The starting design was a 117-residue nanobody directed against a bacterial HPr domain-containing protein.

Target sequence: MNYGERLVTVENRLGLHARPAAELVKLAAKFESEITISKDEMAVNGKSILGVMTLAAECGSVLLLKAEGADAERAVEELAKLLAHNYQEE

Starting nanobody: EVQLVESGGGLVQPGGSLRLSCVGSGRIKSFLGMGWYRQAPGQEPEFLARIFSDGRIFYADSVKGRFTISRDLAKSTVYLQMDYLKPEDTAVYYCNALLSGGGGWAWGQGTQVTVSS

Here is the predicted structure of the unmutated complex.
């Protein structure tokens, strides 16, 4: 399959700010697939730190993860796990 | 604004079939594709299938071979044919549209599917 799609809720209490955004982008960059993250009517490149931070996703925000490419299903699965992770310990 | 209305849900016995419909209205010319999710009580929404405006179709592995997505472009309608239904398919089924021009989505209100003896 060359497409993956997953809804995920942001679990980080501070939302998708600089640190979790940087970790998300680093993970996304490991995948060959193109990655798009959408909130409401906004979609950004999941491999772009400026794009991801532009979402301004707060805790509780529901995001749509889309990936297209050879590793698309694995990409959305791993990115969803990261976004559901609570960064309170750091 | 895109509005989506699902129909076709109901009670069906195990092994049975249902066909869900989702009619889109409003400013649909901006959509990239339509698809289906489901959510059972206490679970996260699960992606099932999507058909893009260019005709590409994708299925989640959990329903591949049992569910078929199709569309009627003239009616702005997408269908989900569900065969060999099992009790674990019991959920509220939601239609979803992906919008062009910056991304985004719209959801229908959901239709209940119950698979039980």

Residues are numbered sequentially along each chain, not by an antibody scheme. All structures and outcomes here are computed predictions, and none was checked by experiment.

The nanobody sat against the target's strands, using framework as well as loops. Framework residues Y37, P45 and W107 packed on target L7, while Y37 and F47 lay against target E5, to which Y37 also hydrogen-bonded. In CDR2, R50 and R56 formed salt bridges with target E5 and E68 respectively, and F52 and F58 rested on target Y3. From CDR3, W105 covered target L7, V62 and L64. Framework D61 lay near the like charge of target E73.

Each candidate was built on the best design so far, called the reference, and compared with it.

The first candidate combined L98K and G103Y in CDR3. L98 had grazed target Y3, L64 and K66, and G103 had brushed target E41 and A43. Predicted affinity declined from the reference. The model could not place this nanobody reliably. A lysine near target K66 might be repelled, and tyrosine might crowd the loop, but the two effects could not be separated.

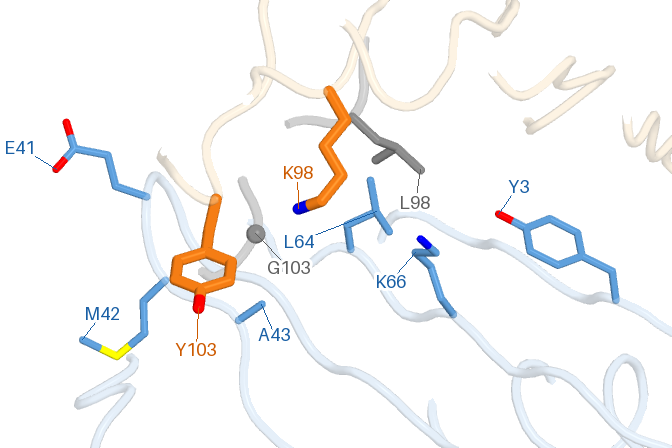
L98K and G103Y near target Y3, E41, A43, L64 and K66, with old side chains gray, new ones orange and target residues blue. The close-ups each come from a single predicted structure, whose polar contacts are dashed; only those that persist from model to model count as bonds in the text.

R50F replaced the CDR2 arginine that paired with target E5. The prediction placed it below the reference, with no dependable binding arrangement. Phenylalanine offers a carboxylate neither charge nor a hydrogen bond donor, so the missing salt bridge was the likely cause.

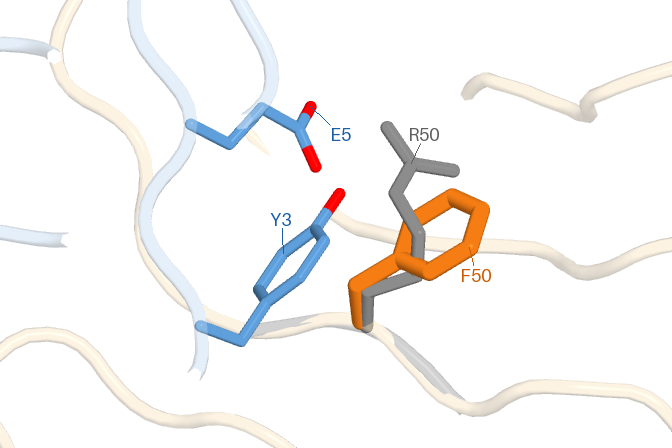
R50F laid onto the earlier pose, beside target Y3 and E5.

G102F put a ring on a CDR3 glycine that had only skimmed target E41 and A43. The complex was predicted to form about as readily, and the reference stood. F102 made only faint contact with target E41, M42 and A43, while W105 lost its packing on target L7. The added bulk apparently found little to grip.

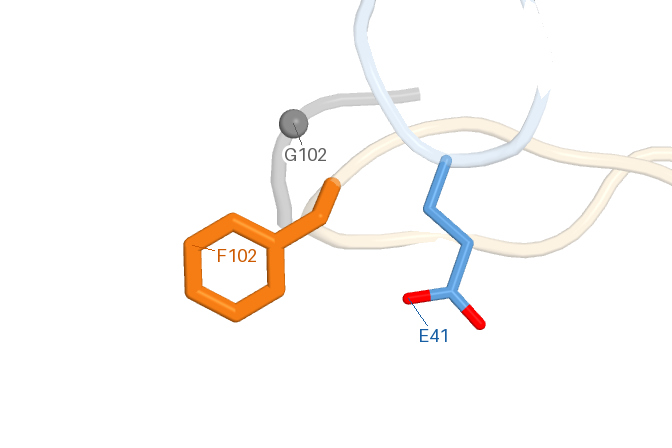
G102F beside target E41.

Next came R56W with G103Q. In CDR2, R56 had bridged to target E68, while G103 had lain at the fringe of target E41 and A43. The binder's predicted hold was weaker, and its position became uncertain. Tryptophan cannot replace an ion pair, though losing a flexible glycine might also have mattered.

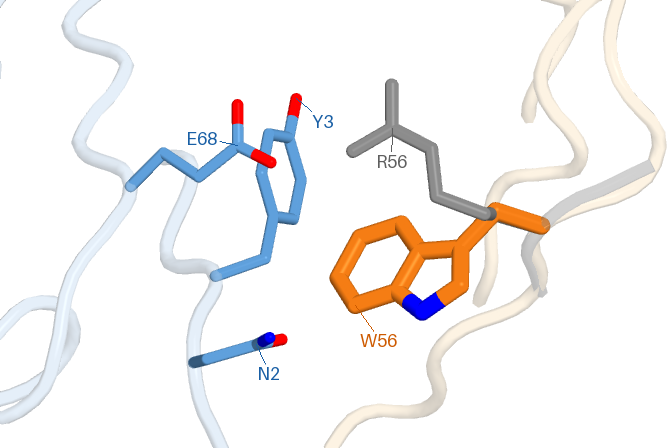
R56W laid onto the earlier pose, near target N2, Y3 and E68.

R50M exchanged the partner of target E5 for methionine. Computed affinity fell below that of the reference, and no trustworthy complex emerged. Methionine is long and flexible like arginine but neutral, which suggested that reach could not substitute for charge.

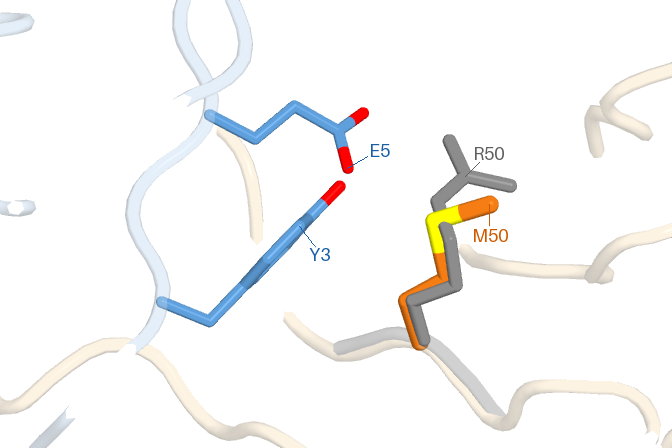
R50M laid onto the earlier pose, beside target Y3 and E5.

F58E made an acid of a CDR2 ring that had packed on target Y3. It ranked below the reference in predicted binding, without a settled placement. Glutamate probably gave up useful ring packing, and it added negative charge to a binder facing several target acids.

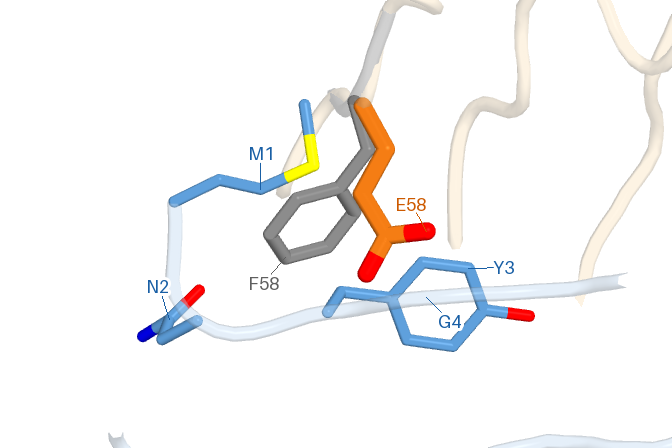
F58E laid onto the earlier pose, near target M1, N2, Y3 and G4.

F52W enlarged the other CDR2 ring resting on target Y3. The modelled complex formed less readily, and its geometry was unclear. Keeping an aromatic side chain was not enough. The larger indole may have fitted poorly among its neighbours.

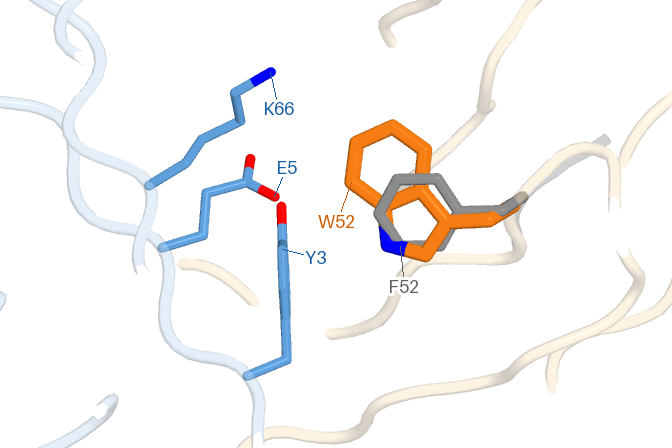
F52W laid onto the earlier pose, near target Y3, E5 and K66.

R56H and W105K together changed the partner of target E68 and the tryptophan covering target L7, V62 and L64. The hold on the target was predicted to weaken, and the model found no convincing fit. Histidine is shorter than arginine and mostly neutral, while lysine brought a charge to a nonpolar patch. Either could have been responsible.

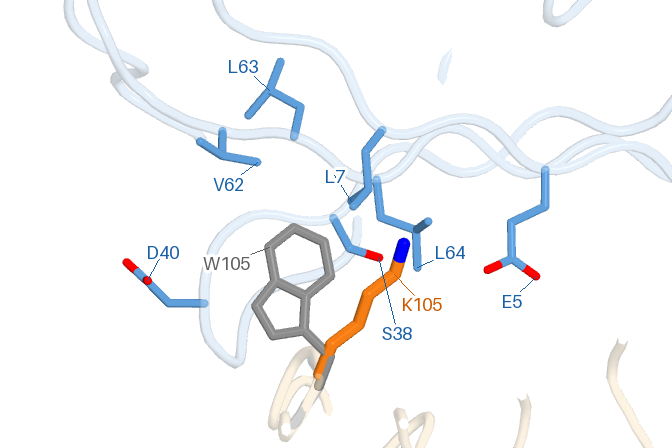
W105K laid onto the earlier pose, near target L7, S38, D40, V62 and L64.

Y59G removed a CDR2 side chain with no lasting target contact. Predicted affinity dropped from the reference, and the docking became unreliable. Contacts did not explain this. Glycine may have loosened the backbone next to F58, since a residue can support a binding surface without touching the target.

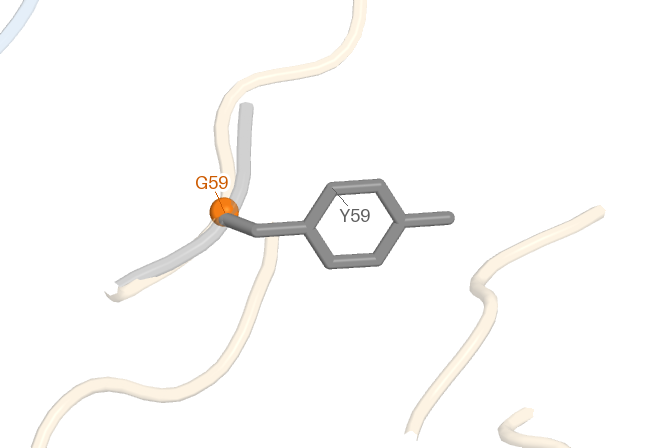
Y59G laid onto the earlier pose, with no target residue close enough to draw.

W105H, alone, put a smaller, polar ring where tryptophan had covered target L7, V62 and L64. The prediction placed it above the reference, and it became the new reference. H105 packed on target S38, K39 and L64, hydrogen-bonded to S38 through both side chain and backbone, and paired its backbone with that of target D40. The compact ring probably let CDR3 settle against the strand edge, trading some hydrophobic cover for directional bonds.

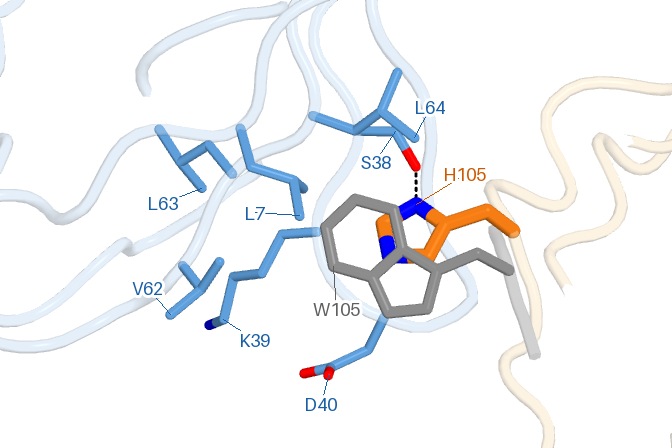
W105H among target L7, S38, K39, D40, V62 and L64.

G102F was then tried alongside H105, where G102 now made a backbone hydrogen bond to the backbone of target A43. The complex was predicted to form far less readily, and no credible arrangement was found. The same replacement had been neutral earlier. Perhaps this version of the loop accommodated the ring less easily, but the contacts did not establish why.

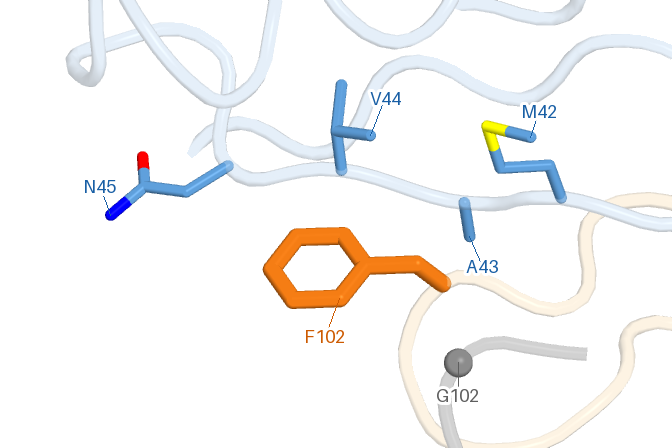
G102F laid onto the earlier pose, beside target M42, A43, V44 and N45.

F52M and L99R came together. F52 had packed on target Y3, and L99 in CDR3 had made no steady contact. The predicted hold was stronger, and both replacements joined H105 in the reference. M52 only grazed target E68, and R99 just reached target D40 and E41. Positive charge near that acidic loop was a plausible benefit, but neither replacement could be credited alone. A ring at position 52 was evidently dispensable here.

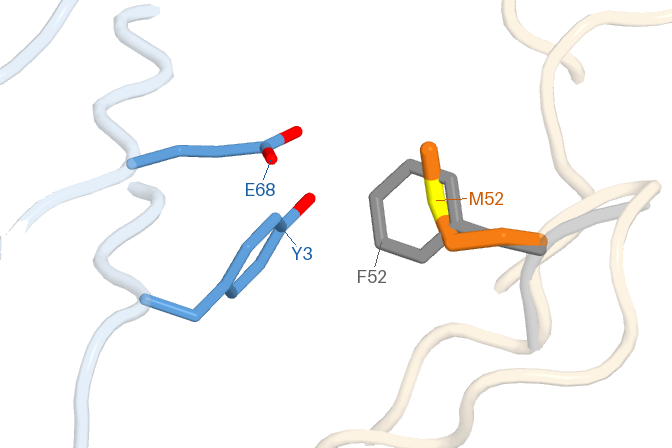
F52M near target Y3 and E68.

R50I introduced a branched hydrophobic side chain where arginine now packed on target Y3 as well as bridging to target E5. Computed affinity declined steeply from the reference, and the binding mode was left unresolved. Isoleucine probably supplied neither the reach nor the charge for this double role.

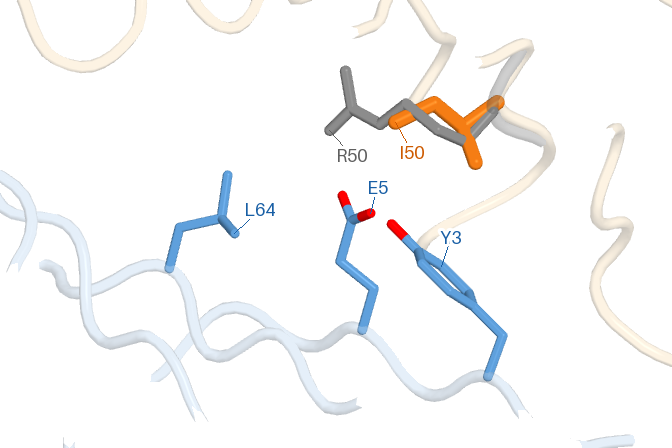
R50I laid onto the earlier pose, near target Y3, E5 and L64.

R50F and R56W made both CDR2 arginines aromatic. R50 had engaged target Y3 and E5, and R56 had paired with target E68. Predicted binding fell far below the reference, with no reliable placement. Both acids would have lost their salt bridges. R50F had already been unfavourable alone, so the share due to R56W remained unknown.

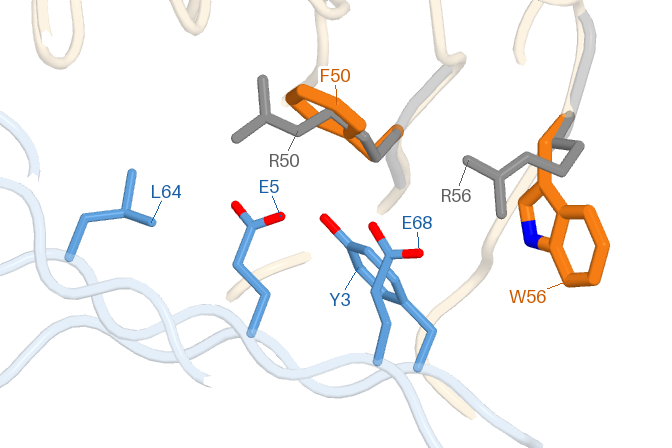
R50F and R56W laid onto the earlier pose, near target Y3, E5, L64 and E68.

R99L and H105W restored two starting residues. R99 had lightly touched target D40 and E41, while H105 had packed on target S38, K39 and L64 and hydrogen-bonded to S38 and D40. The modelled complex formed far less readily, and its structure was uncertain. This sequence differed from the start only by F52M, suggesting that M52 could not sustain the improvement without at least one of the CDR3 replacements.

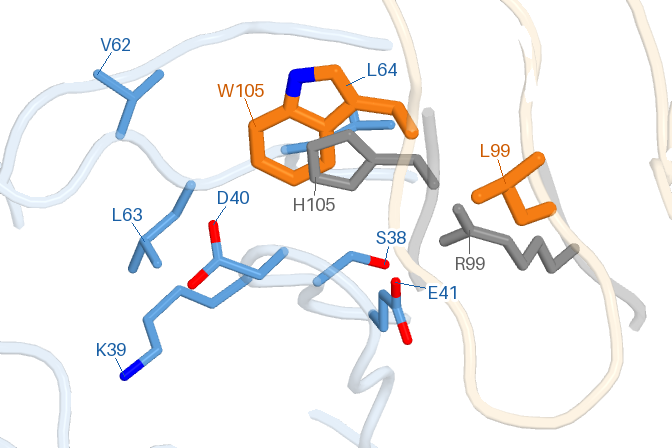
R99L and H105W near target S38, K39, D40, E41 and L64.

R50Y offered a ring with a hydroxyl in place of the arginine contacting target Y3 and E5. The predicted hold was much weaker, and the model settled on no clear complex. Tyrosine can donate a hydrogen bond, yet it did not rescue the position. As with phenylalanine, methionine and isoleucine, the missing positive charge was the simplest explanation.

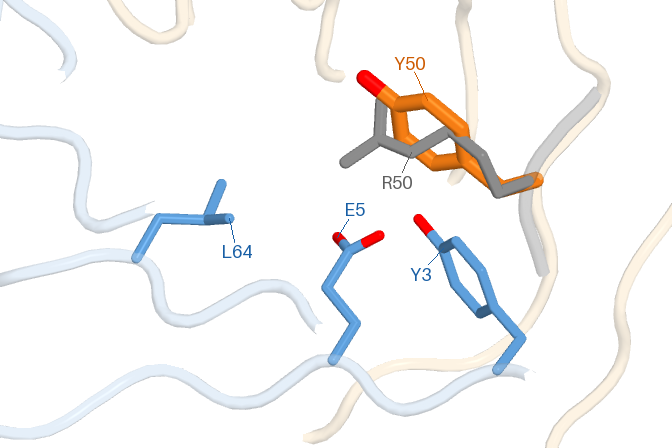
R50Y laid onto the earlier pose, near target Y3, E5 and L64.

L32E placed an acid in CDR1, where leucine had had no regular target contact. Predicted affinity improved over the reference, and E32 was carried forward. It formed a salt bridge with target K66. Elsewhere, R99 gained a salt bridge with target E41, and H105 recovered its backbone hydrogen bond to target S38. The acid likely helped because it met a lysine on an otherwise acid-rich face, and that pairing may have steadied CDR3 too.

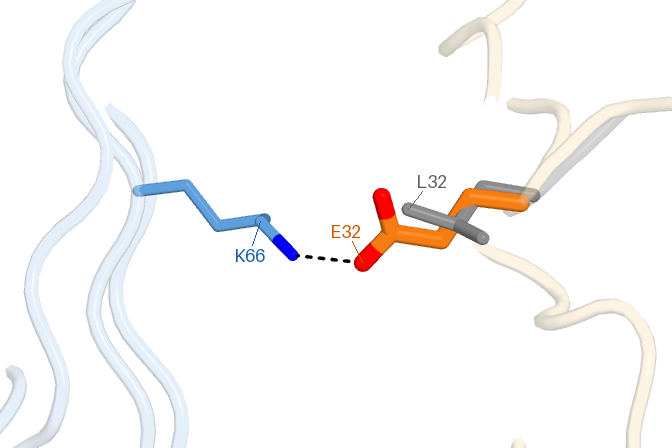
L32E beside target K66.

G102F was tried again on this reference, in which G102 still bonded backbone to backbone with target A43. The prediction placed it about level with the reference, so glycine was retained. F102 preserved the bond and packed on target A43 and V44. The bond therefore did not require glycine, and extra packing brought no evident gain. Across three backgrounds the ring was neutral twice and very costly once, a difference the contacts left unexplained.

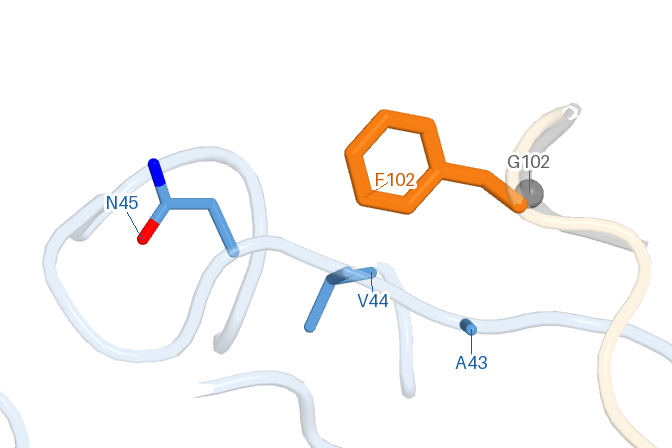
G102F beside target A43, V44 and N45.

The best design overall carried L32E, F52M, L99R and W105H. It ranked far above the start in predicted binding, and its interface was modelled with confidence.

Final nanobody: EVQLVESGGGLVQPGGSLRLSCVGSGRIKSFEGMGWYRQAPGQEPEFLARIMSDGRIFYADSVKGRFTISRDLAKSTVYLQMDYLKPEDTAVYYCNALRSGGGGHAWGQGTQVTVSS

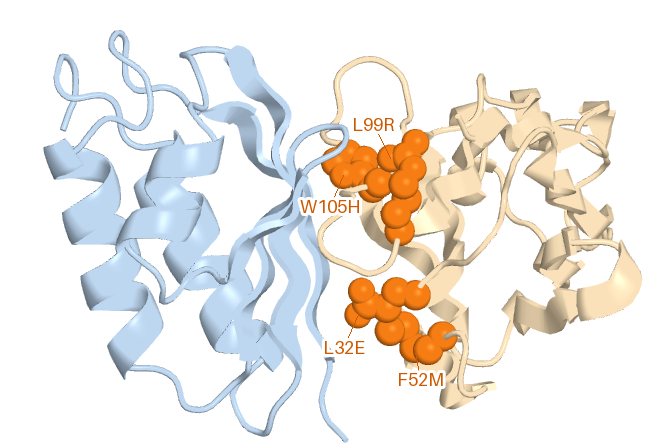
The final complex, with the target pale blue, the binder pale orange and side chains that differ from the start as orange spheres.

The predictions favoured a binder that matched this target's charges individually. Arginine at binder position 50, facing target E5, had the strongest support, since every neutral substitute fared worse. Binder E32 suited target K66. Binder R56 and R99 paired with target E68 and E41, though neither position was changed alone. Binder D61 remained near target E73, an untested pairing of like charges.

Between the charges, the favoured design supplied aromatic and nonpolar packing: binder F47 and F58 on target Y3, binder Y37, P45 and W107 on target L7, and binder L98 on target L64 and K66. Along the target's S38 to A43 edge, the predictions preferred hydrogen bonding, through a compact histidine at binder position 105 and the backbone at 102. They argued against neutralising binder position 50, an acid at 58, tryptophan at 52 and glycine at 59, and gave no reason to add bulk at 102 or 103.